Reshaping a nanobody against ribonuclease P protein component 1

The surface this nanobody covers runs from a strand, through a short loop and into a helix, and it mixes two glutamates with small polar side chains and a few hydrophobic ones. It belongs to ribonuclease P protein component 1 from the TACK group of archaea. Structures and outcomes here all come from computer prediction, with no lab measurement behind them.

The target sequence: MSKQELLAVSEMIGLHTKIVESTNEEIITKNGIIIDETKSMFTLKTEAGDKKFPKENSKWEFDFKNEKIILDGNQIAKKPQDRWRIKI

The starting nanobody: QVQLVESGGGSVQAGGSLRLSCAASGSTFSFNHMGWYRQAPGKQRELVAAILRSGLTRYADFVKGRFTISRDNAKNTVYLQMNSLKPEDTAVYYCKALYYDYSDIDNIDEYWGQGTQVTVSS

Modelled complex:
Amino acid sequence: MSKQELLAVSEMIGLHTKIVESTNEEIITKNGIIIDETKSMFTLKTEAGDKKFPKENSKWEFDFKNEKIILDGNQIAKKPQDRWRIKI
Amino acid sequence: QVQLVESGGGSVQAGGSLRLSCAASGSTFSFNHMGWYRQAPGKQRELVAAILRSGLTRYADFVKGRFTISRDNAKNTVYLQMNSLKPEDTAVYYCKALYYDYSDIDNIDEYWGQGTQVTVSS
Repeated sequence: MSKQELLAVSEMIGLHTKIVESTNEEIITKNGIIIDETKSMFTLKTEAGDKKFPKENSKWEFDFKNEKIILDGNQIAKKPQDRWRIKI
Repeated sequence: QVQLVESGGGSVQAGGSLRLSCAASGSTFSFNHMGWYRQAPGKQRELVAAILRSGLTRYADFVKGRFTISRDNAKNTVYLQMNSLKPEDTAVYYCKALYYDYSDIDNIDEYWGQGTQVTVSS
């Protein structure tokens, strides 16, 4: 199982993430610790306060198991419990 | 070194169509983000459409399905098909591209074209 596959089924609350690509260029580089997750959104604790971002239309870089791993937000736009069940 | 060159602008009657092209030269790499912006006299420049290397797109609300952005990664070219044009679409249209490495995202290279005039008469 690749680290990308392992991350995709892992609990993401508590992980640091950064938007490294987006169709909305204004949110590129936004980052923080994930404090909440829904099907469509991450809520990040950022230096400017708690901010919600759509998962979709962005690529997200995670600090995971001492590596930087990039996931496509469109592939992880699922409820947290449904991501846990994905067979990779 | 890297130059973005727009073409396809011009004058058209309301309801007509134009196809804008923006070709990049002097680059051997693929851009992370390409897009079109427009600016009418006395107004701020605004996003029209954006497209990622993957083909994923975003459109401004005023587009309402009338415009289609596409890209040819092999040619480093982005296109804007503009249909059902209105006088309100009259503006200078600018091509924009971003290049960066994900591991060094604080160093985004931003490129702009010189712009191409679009004029829509009633």

Numbering is sequential along each chain, with no antibody scheme applied. The target offers V20, E21 and S22 on the strand, T23 and N24 in the loop and E25 in the helix, flanked by I28, T29, N57 and I70. The nanobody's CDR1 and CDR2 gather around T23, while CDR3 spans V20, E21, E25 and I28. Every change is to the nanobody, and is kept only if its candidate beats the current lead, initially the starting design.

What does N32S/A50D do? Predicted binding is sharply reduced. N32 in CDR1 only grazes the target's E21, and A50 in CDR2 only grazes T23. The candidate has no reliable docked position, so there are no new contacts to read. Aspartate may be unwelcome near an already acidic patch, but the two changes cannot be separated.

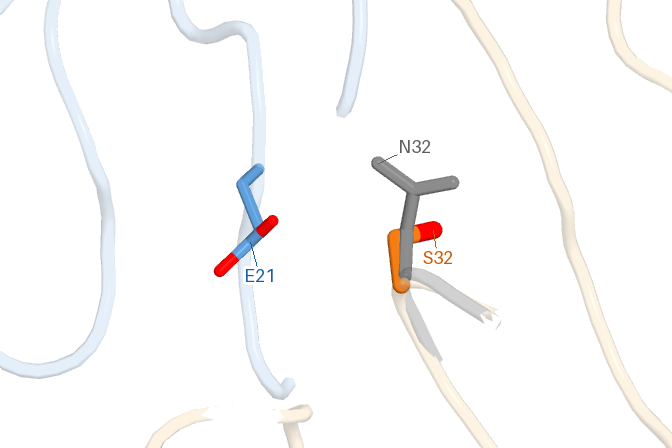
N32S beside target E21, overlaid on the earlier pose, with the old side chain gray, the new one orange and target residues blue. The close-ups each come from a single predicted structure, whose polar contacts are dashed; the text follows the consensus of the predictions, so the two can differ.

How does I105P/N107D fare in CDR3? It underperforms badly in silico. I105 rests against the target's V20, I28 and T29, whereas N107 has no lasting contact. No convincing complex forms, perhaps because proline both restricts the loop and takes away isoleucine's hydrophobic reach.

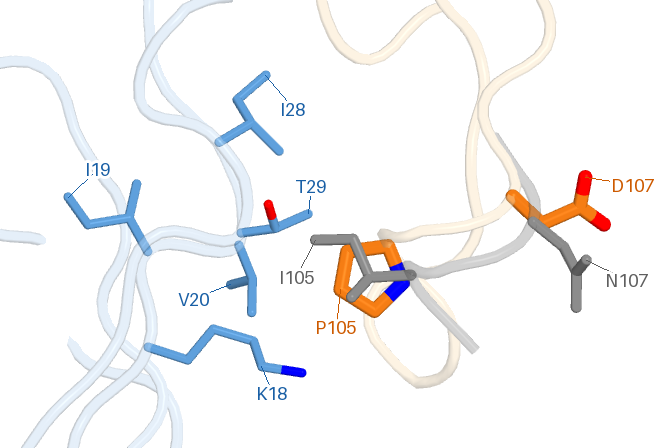
I105P/N107D with target K18, I19, V20, I28 and T29.

What about A50H/R58K/Y102R? The trio is predicted to be highly damaging, and its placement becomes uncertain. In CDR2, A50 sits at the edge of the target's T23, and R58 lies against T23 and N24. Y102 in CDR3 covers V20, E21 and I70 and hydrogen-bonds to E21. Arginine could in principle pair with that glutamate, but would probably replace the ring poorly against valine and isoleucine.

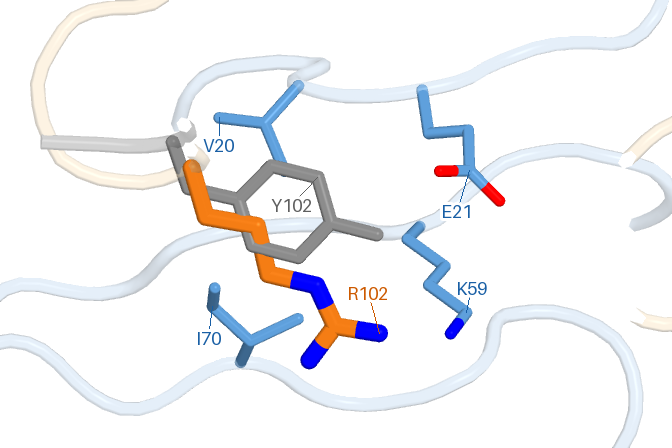
Y102R overlaid on the earlier pose, with target V20, E21, K59 and I70.

Where does L98V/I105E land? Far below the current lead in silico, with no dependable binding mode. Valine shortens the CDR3 side chain that leans on the target's E25. Glutamate puts a charge where I105 meets V20 and I28, and shielding a charge from water is likely to be costly.

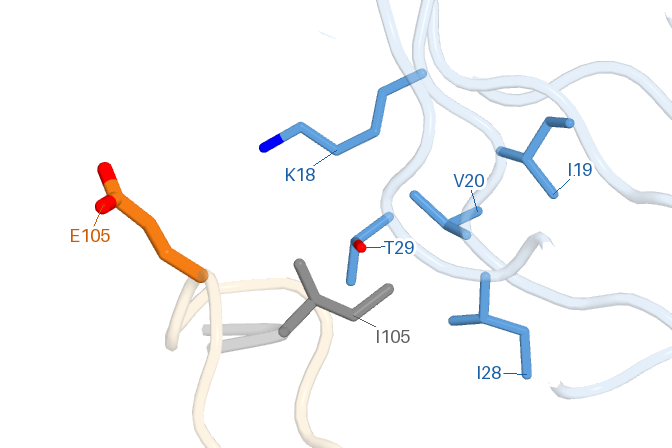
I105E overlaid on the earlier pose, with target V20, I28 and T29.

How does CDR2 respond to L52R/L56G/R58K? The set is predicted to be strongly deleterious. L52 lies along the target's E21, S22 and T23, L56 touches T23 and N57, and R58 meets T23 and N24. The candidate cannot be placed with confidence, plausibly because three side chains surrounding T23 change at once.

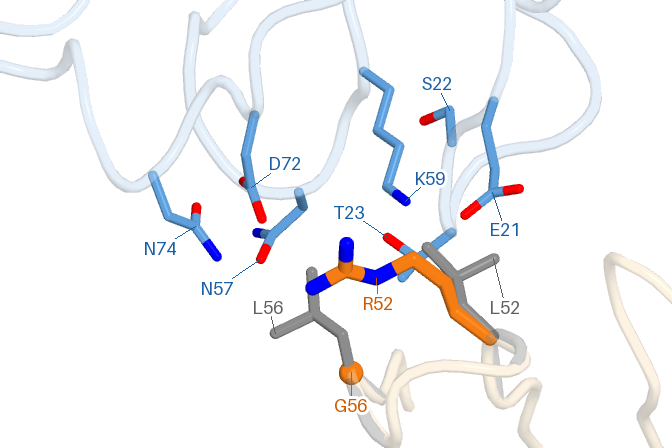
L52R/L56G overlaid on the earlier pose, with target E21, S22, T23 and N57.

What happens with A50D/L56Q/Y102M? Predicted binding falls steeply, leaving no trustworthy pose. Two nonpolar neighbors of the target's T23 turn polar, and methionine has neither the ring that Y102 sets against V20 and I70 nor a hydroxyl for E21. Any of these could contribute.

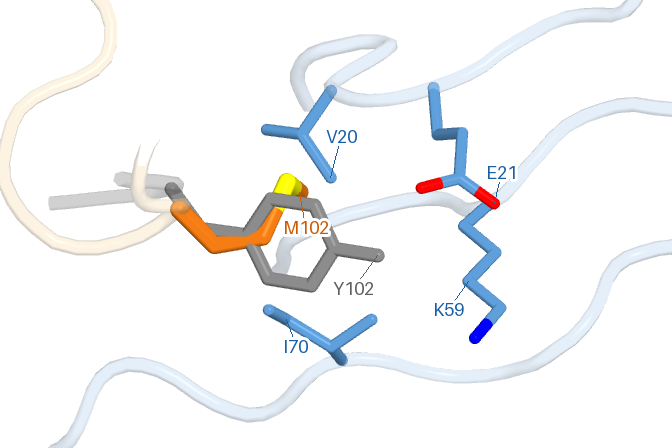
Y102M overlaid on the earlier pose, with target V20, E21, K59 and I70.

What is the effect of H33L/I105V? The pair is predicted to be severely damaging. H33 in CDR1 contacts the target's T23, and valine trims just one carbon from the side chain facing V20, I28 and T29. The docking becomes unreliable, and the old contacts do not show which change is responsible.

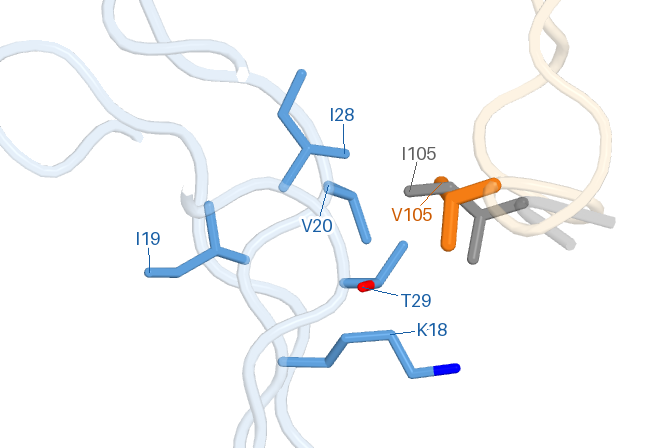
I105V with target K18, I19, V20, I28 and T29.

How about L52W/Y100A? It underperforms by a wide margin in silico and finds no settled position. Tryptophan may crowd the target's E21 to T23 stretch, where leucine fits. Alanine removes the CDR3 tyrosine side chain at a position that hydrogen-bonds to the backbone of target V20.

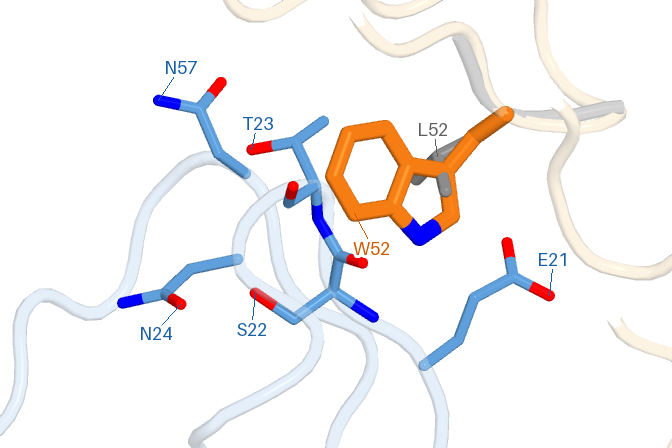
L52W overlaid on the earlier pose, with target E21, S22, T23 and N24.

What comes of L52K/L98F? Predicted binding is greatly reduced, with no credible complex to inspect. Lysine brings a charge near the target's E21 but gives up leucine's branched shape along S22 and T23, while phenylalanine adds bulk against E25. Both sites may be particular about shape.

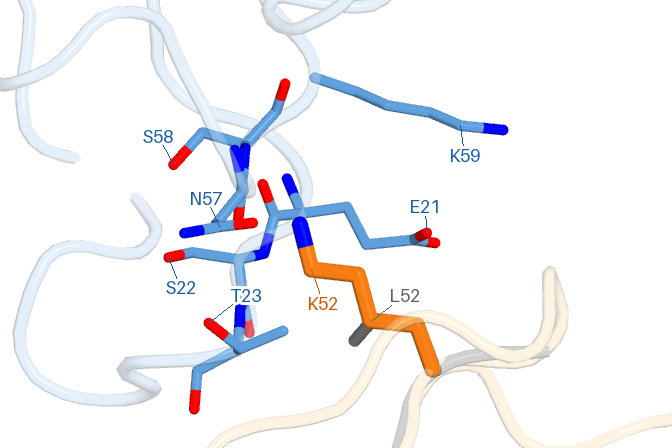
L52K overlaid on the earlier pose, with target E21, S22, T23 and N57.

How does N32R/L56S compare? It outperforms the starting design in silico and becomes the current lead, so both changes carry forward. Where N32 merely brushed the target's E21, R32 lies against it and forms a salt bridge. S56 gives up leucine's contact with T23, stays against N57 and gains a hydrogen bond to N74. The nanobody's H33 also picks up a hydrogen bond to the backbone of target S22. A long cation seems suited to the glutamate, and a small hydroxyl to the asparagines, though the credit is shared.

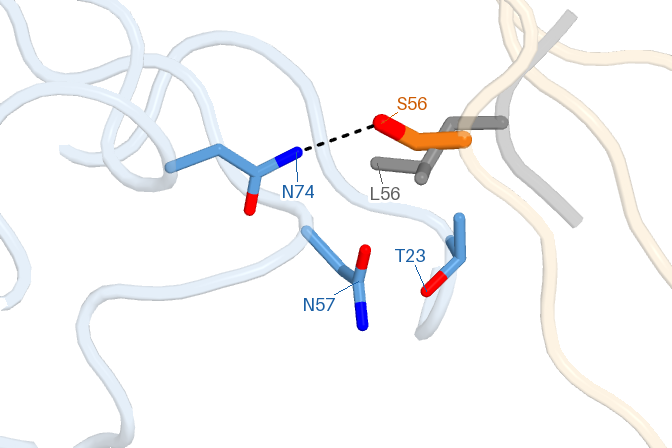
L56S with target T23, N57 and N74.

What does H33L/A50N/D109Y do on this background? It is predicted to be strongly deleterious, and the pose is no longer dependable. Leucine cannot make a side-chain hydrogen bond to the target's S22, and asparagine adds a polar group beside T23. D109 in CDR3 has no regular target contact, so any effect of tyrosine there is unexplained by the interface.

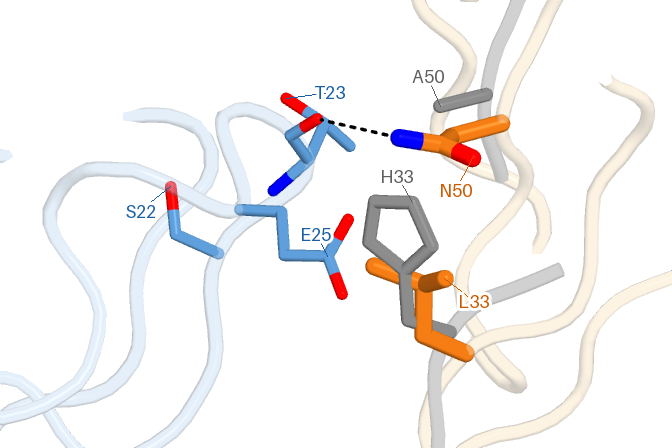
H33L/A50N with target S22, T23 and E25.

And T57P/I108V? The candidate falls far short of the current lead in silico, with no clear docking. The nanobody's T57 in CDR2 only skims the target's T23 and N57, and I108 in CDR3 only skims I28. Such light contacts explain little, although proline could distort the CDR2 backbone.

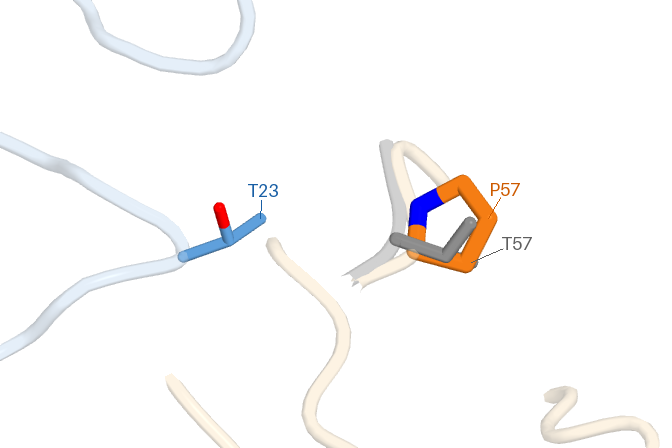
T57P overlaid on the earlier pose, with target T23.

What follows from H33Y/Y100F? Predicted binding drops heavily, and the placement is doubtful. Tyrosine needs more room than histidine among the target's S22, T23 and E25. Phenylalanine keeps the ring of Y100 but lacks its hydroxyl, the likely partner for the target's V20 backbone.

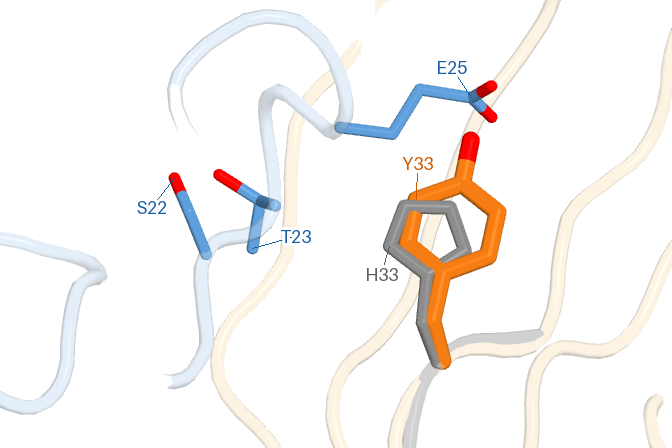
H33Y overlaid on the earlier pose, with target S22, T23 and E25.

How does Y100R/E110Q perform? This CDR3 pair is predicted to be very damaging and yields no reliable complex. E110 sits close to the target's E25, like charge against like, so a neutral glutamine should ease repulsion. Any such relief may be outweighed by losing the tyrosine that bonds to the V20 backbone.

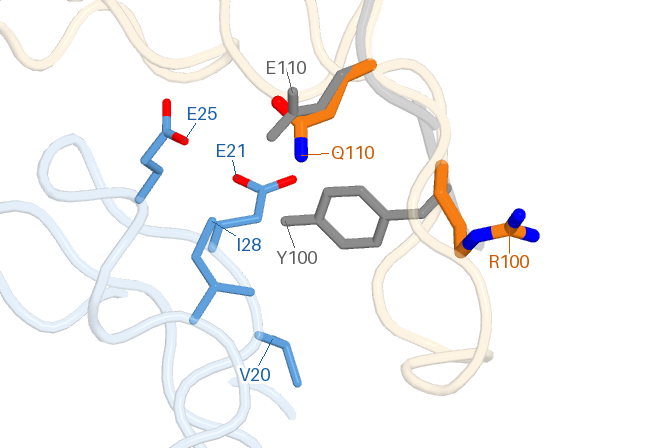
Y100R/E110Q overlaid on the earlier pose, with target V20, E21, E25 and I28.

What about A50N/L98K? It underperforms severely in silico, without a convincing pose. Asparagine enlarges the side chain next to the target's T23, and lysine replaces the leucine resting on E25. Opposite charges look attractive, but the nanobody's K96 already pairs with E25, and position 98 may serve better as a nonpolar support.

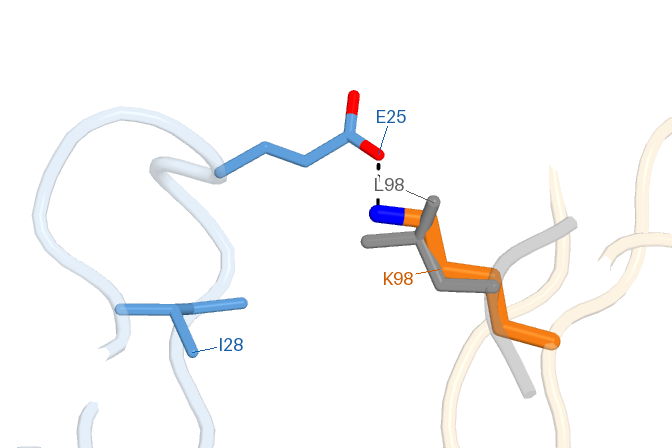
L98K with target E25 and I28.

What does R32N/H33L/T57A bring? Predicted binding is reduced, though the candidate still docks. N32 touches the target's E21 without a salt bridge, and L33 keeps T23 but loses the S22 hydrogen bond and the E25 contact. There are gains too: the backbone of A57 and the nanobody's S56 both hydrogen-bond to target N57, A50 settles against T23, and R53 pairs with E21. These apparently do not make up for the losses.

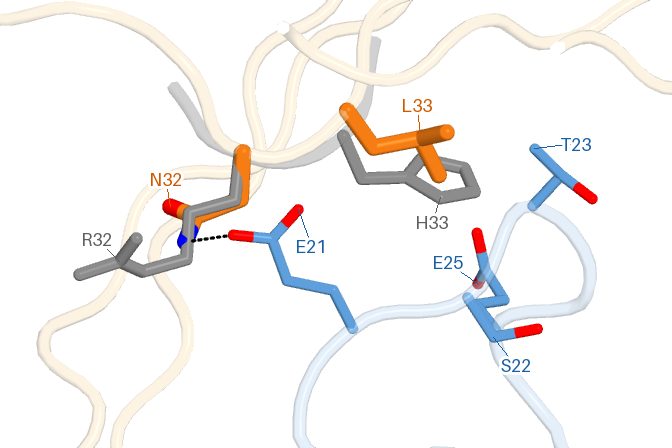
R32N/H33L with target E21, S22, T23 and E25.

How does H33L/A50N/E110K fare? It is predicted to be strongly advantageous and becomes the current lead. K110 turns the like-charge encounter with the target's E25 into a salt bridge. L33 rests on E25, giving up S22 and T23, while N50 presses against T23 and hydrogen-bonds to its backbone. The nanobody's R58 adds a hydrogen bond to target N24. The same H33L/A50N fared very poorly alongside D109Y, which suggests that E110K helps, that D109Y hurts, or both.

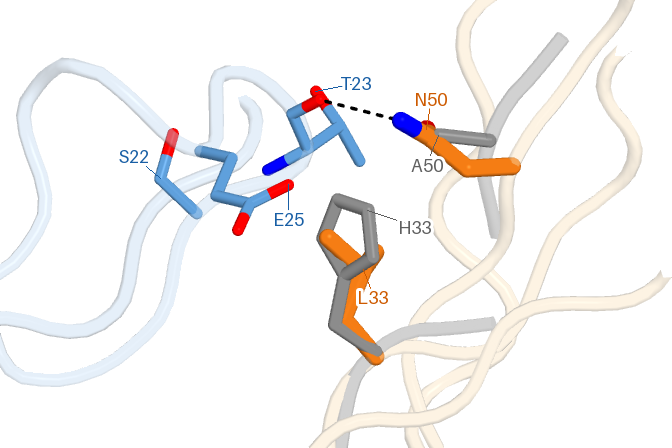
H33L/A50N with target S22, T23 and E25.

That candidate is the best overall, carrying N32R/H33L/A50N/L56S/E110K. It far outperforms the starting design in silico, although its modelled interface is only moderately confident.

The final sequence: QVQLVESGGGSVQAGGSLRLSCAASGSTFSFRLMGWYRQAPGKQRELVANILRSGSTRYADFVKGRFTISRDNAKNTVYLQMNSLKPEDTAVYYCKALYYDYSDIDNIDKYWGQGTQVTVSS

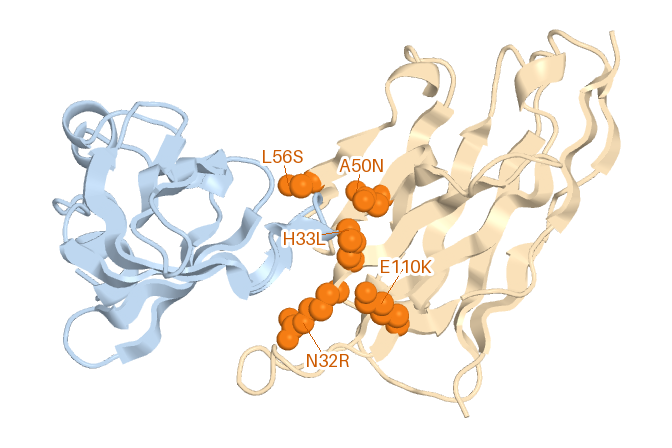
The whole final complex, with the target pale blue, the nanobody pale orange and side chains that differ from the start as orange spheres.

The predictions favor a binder that meets both target glutamates with positive charge: R32 at E21, and K96 and K110 at E25, with L33 and L98 as nonpolar support. Along the target's S22 to N24 stretch they favor a leucine at 52 and hydrogen bonding from N50 and R58, while a small polar S56 suits target N57 and N74. Around the target's V20 they favor Y100 for the backbone hydrogen bond, Y102 to cover I70 and bond to E21, and a hydrophobic I105 reaching I28 and T29.

They disfavor acidic side chains at binder positions 50, 105 and 110, prolines at 57 and 105, and replacing L52, L98, I105 or either contact tyrosine, even with a positive charge. Every candidate combines changes, so these preferences are inferences, and L33 and N50 show how much a residue's predicted value can depend on what accompanies it.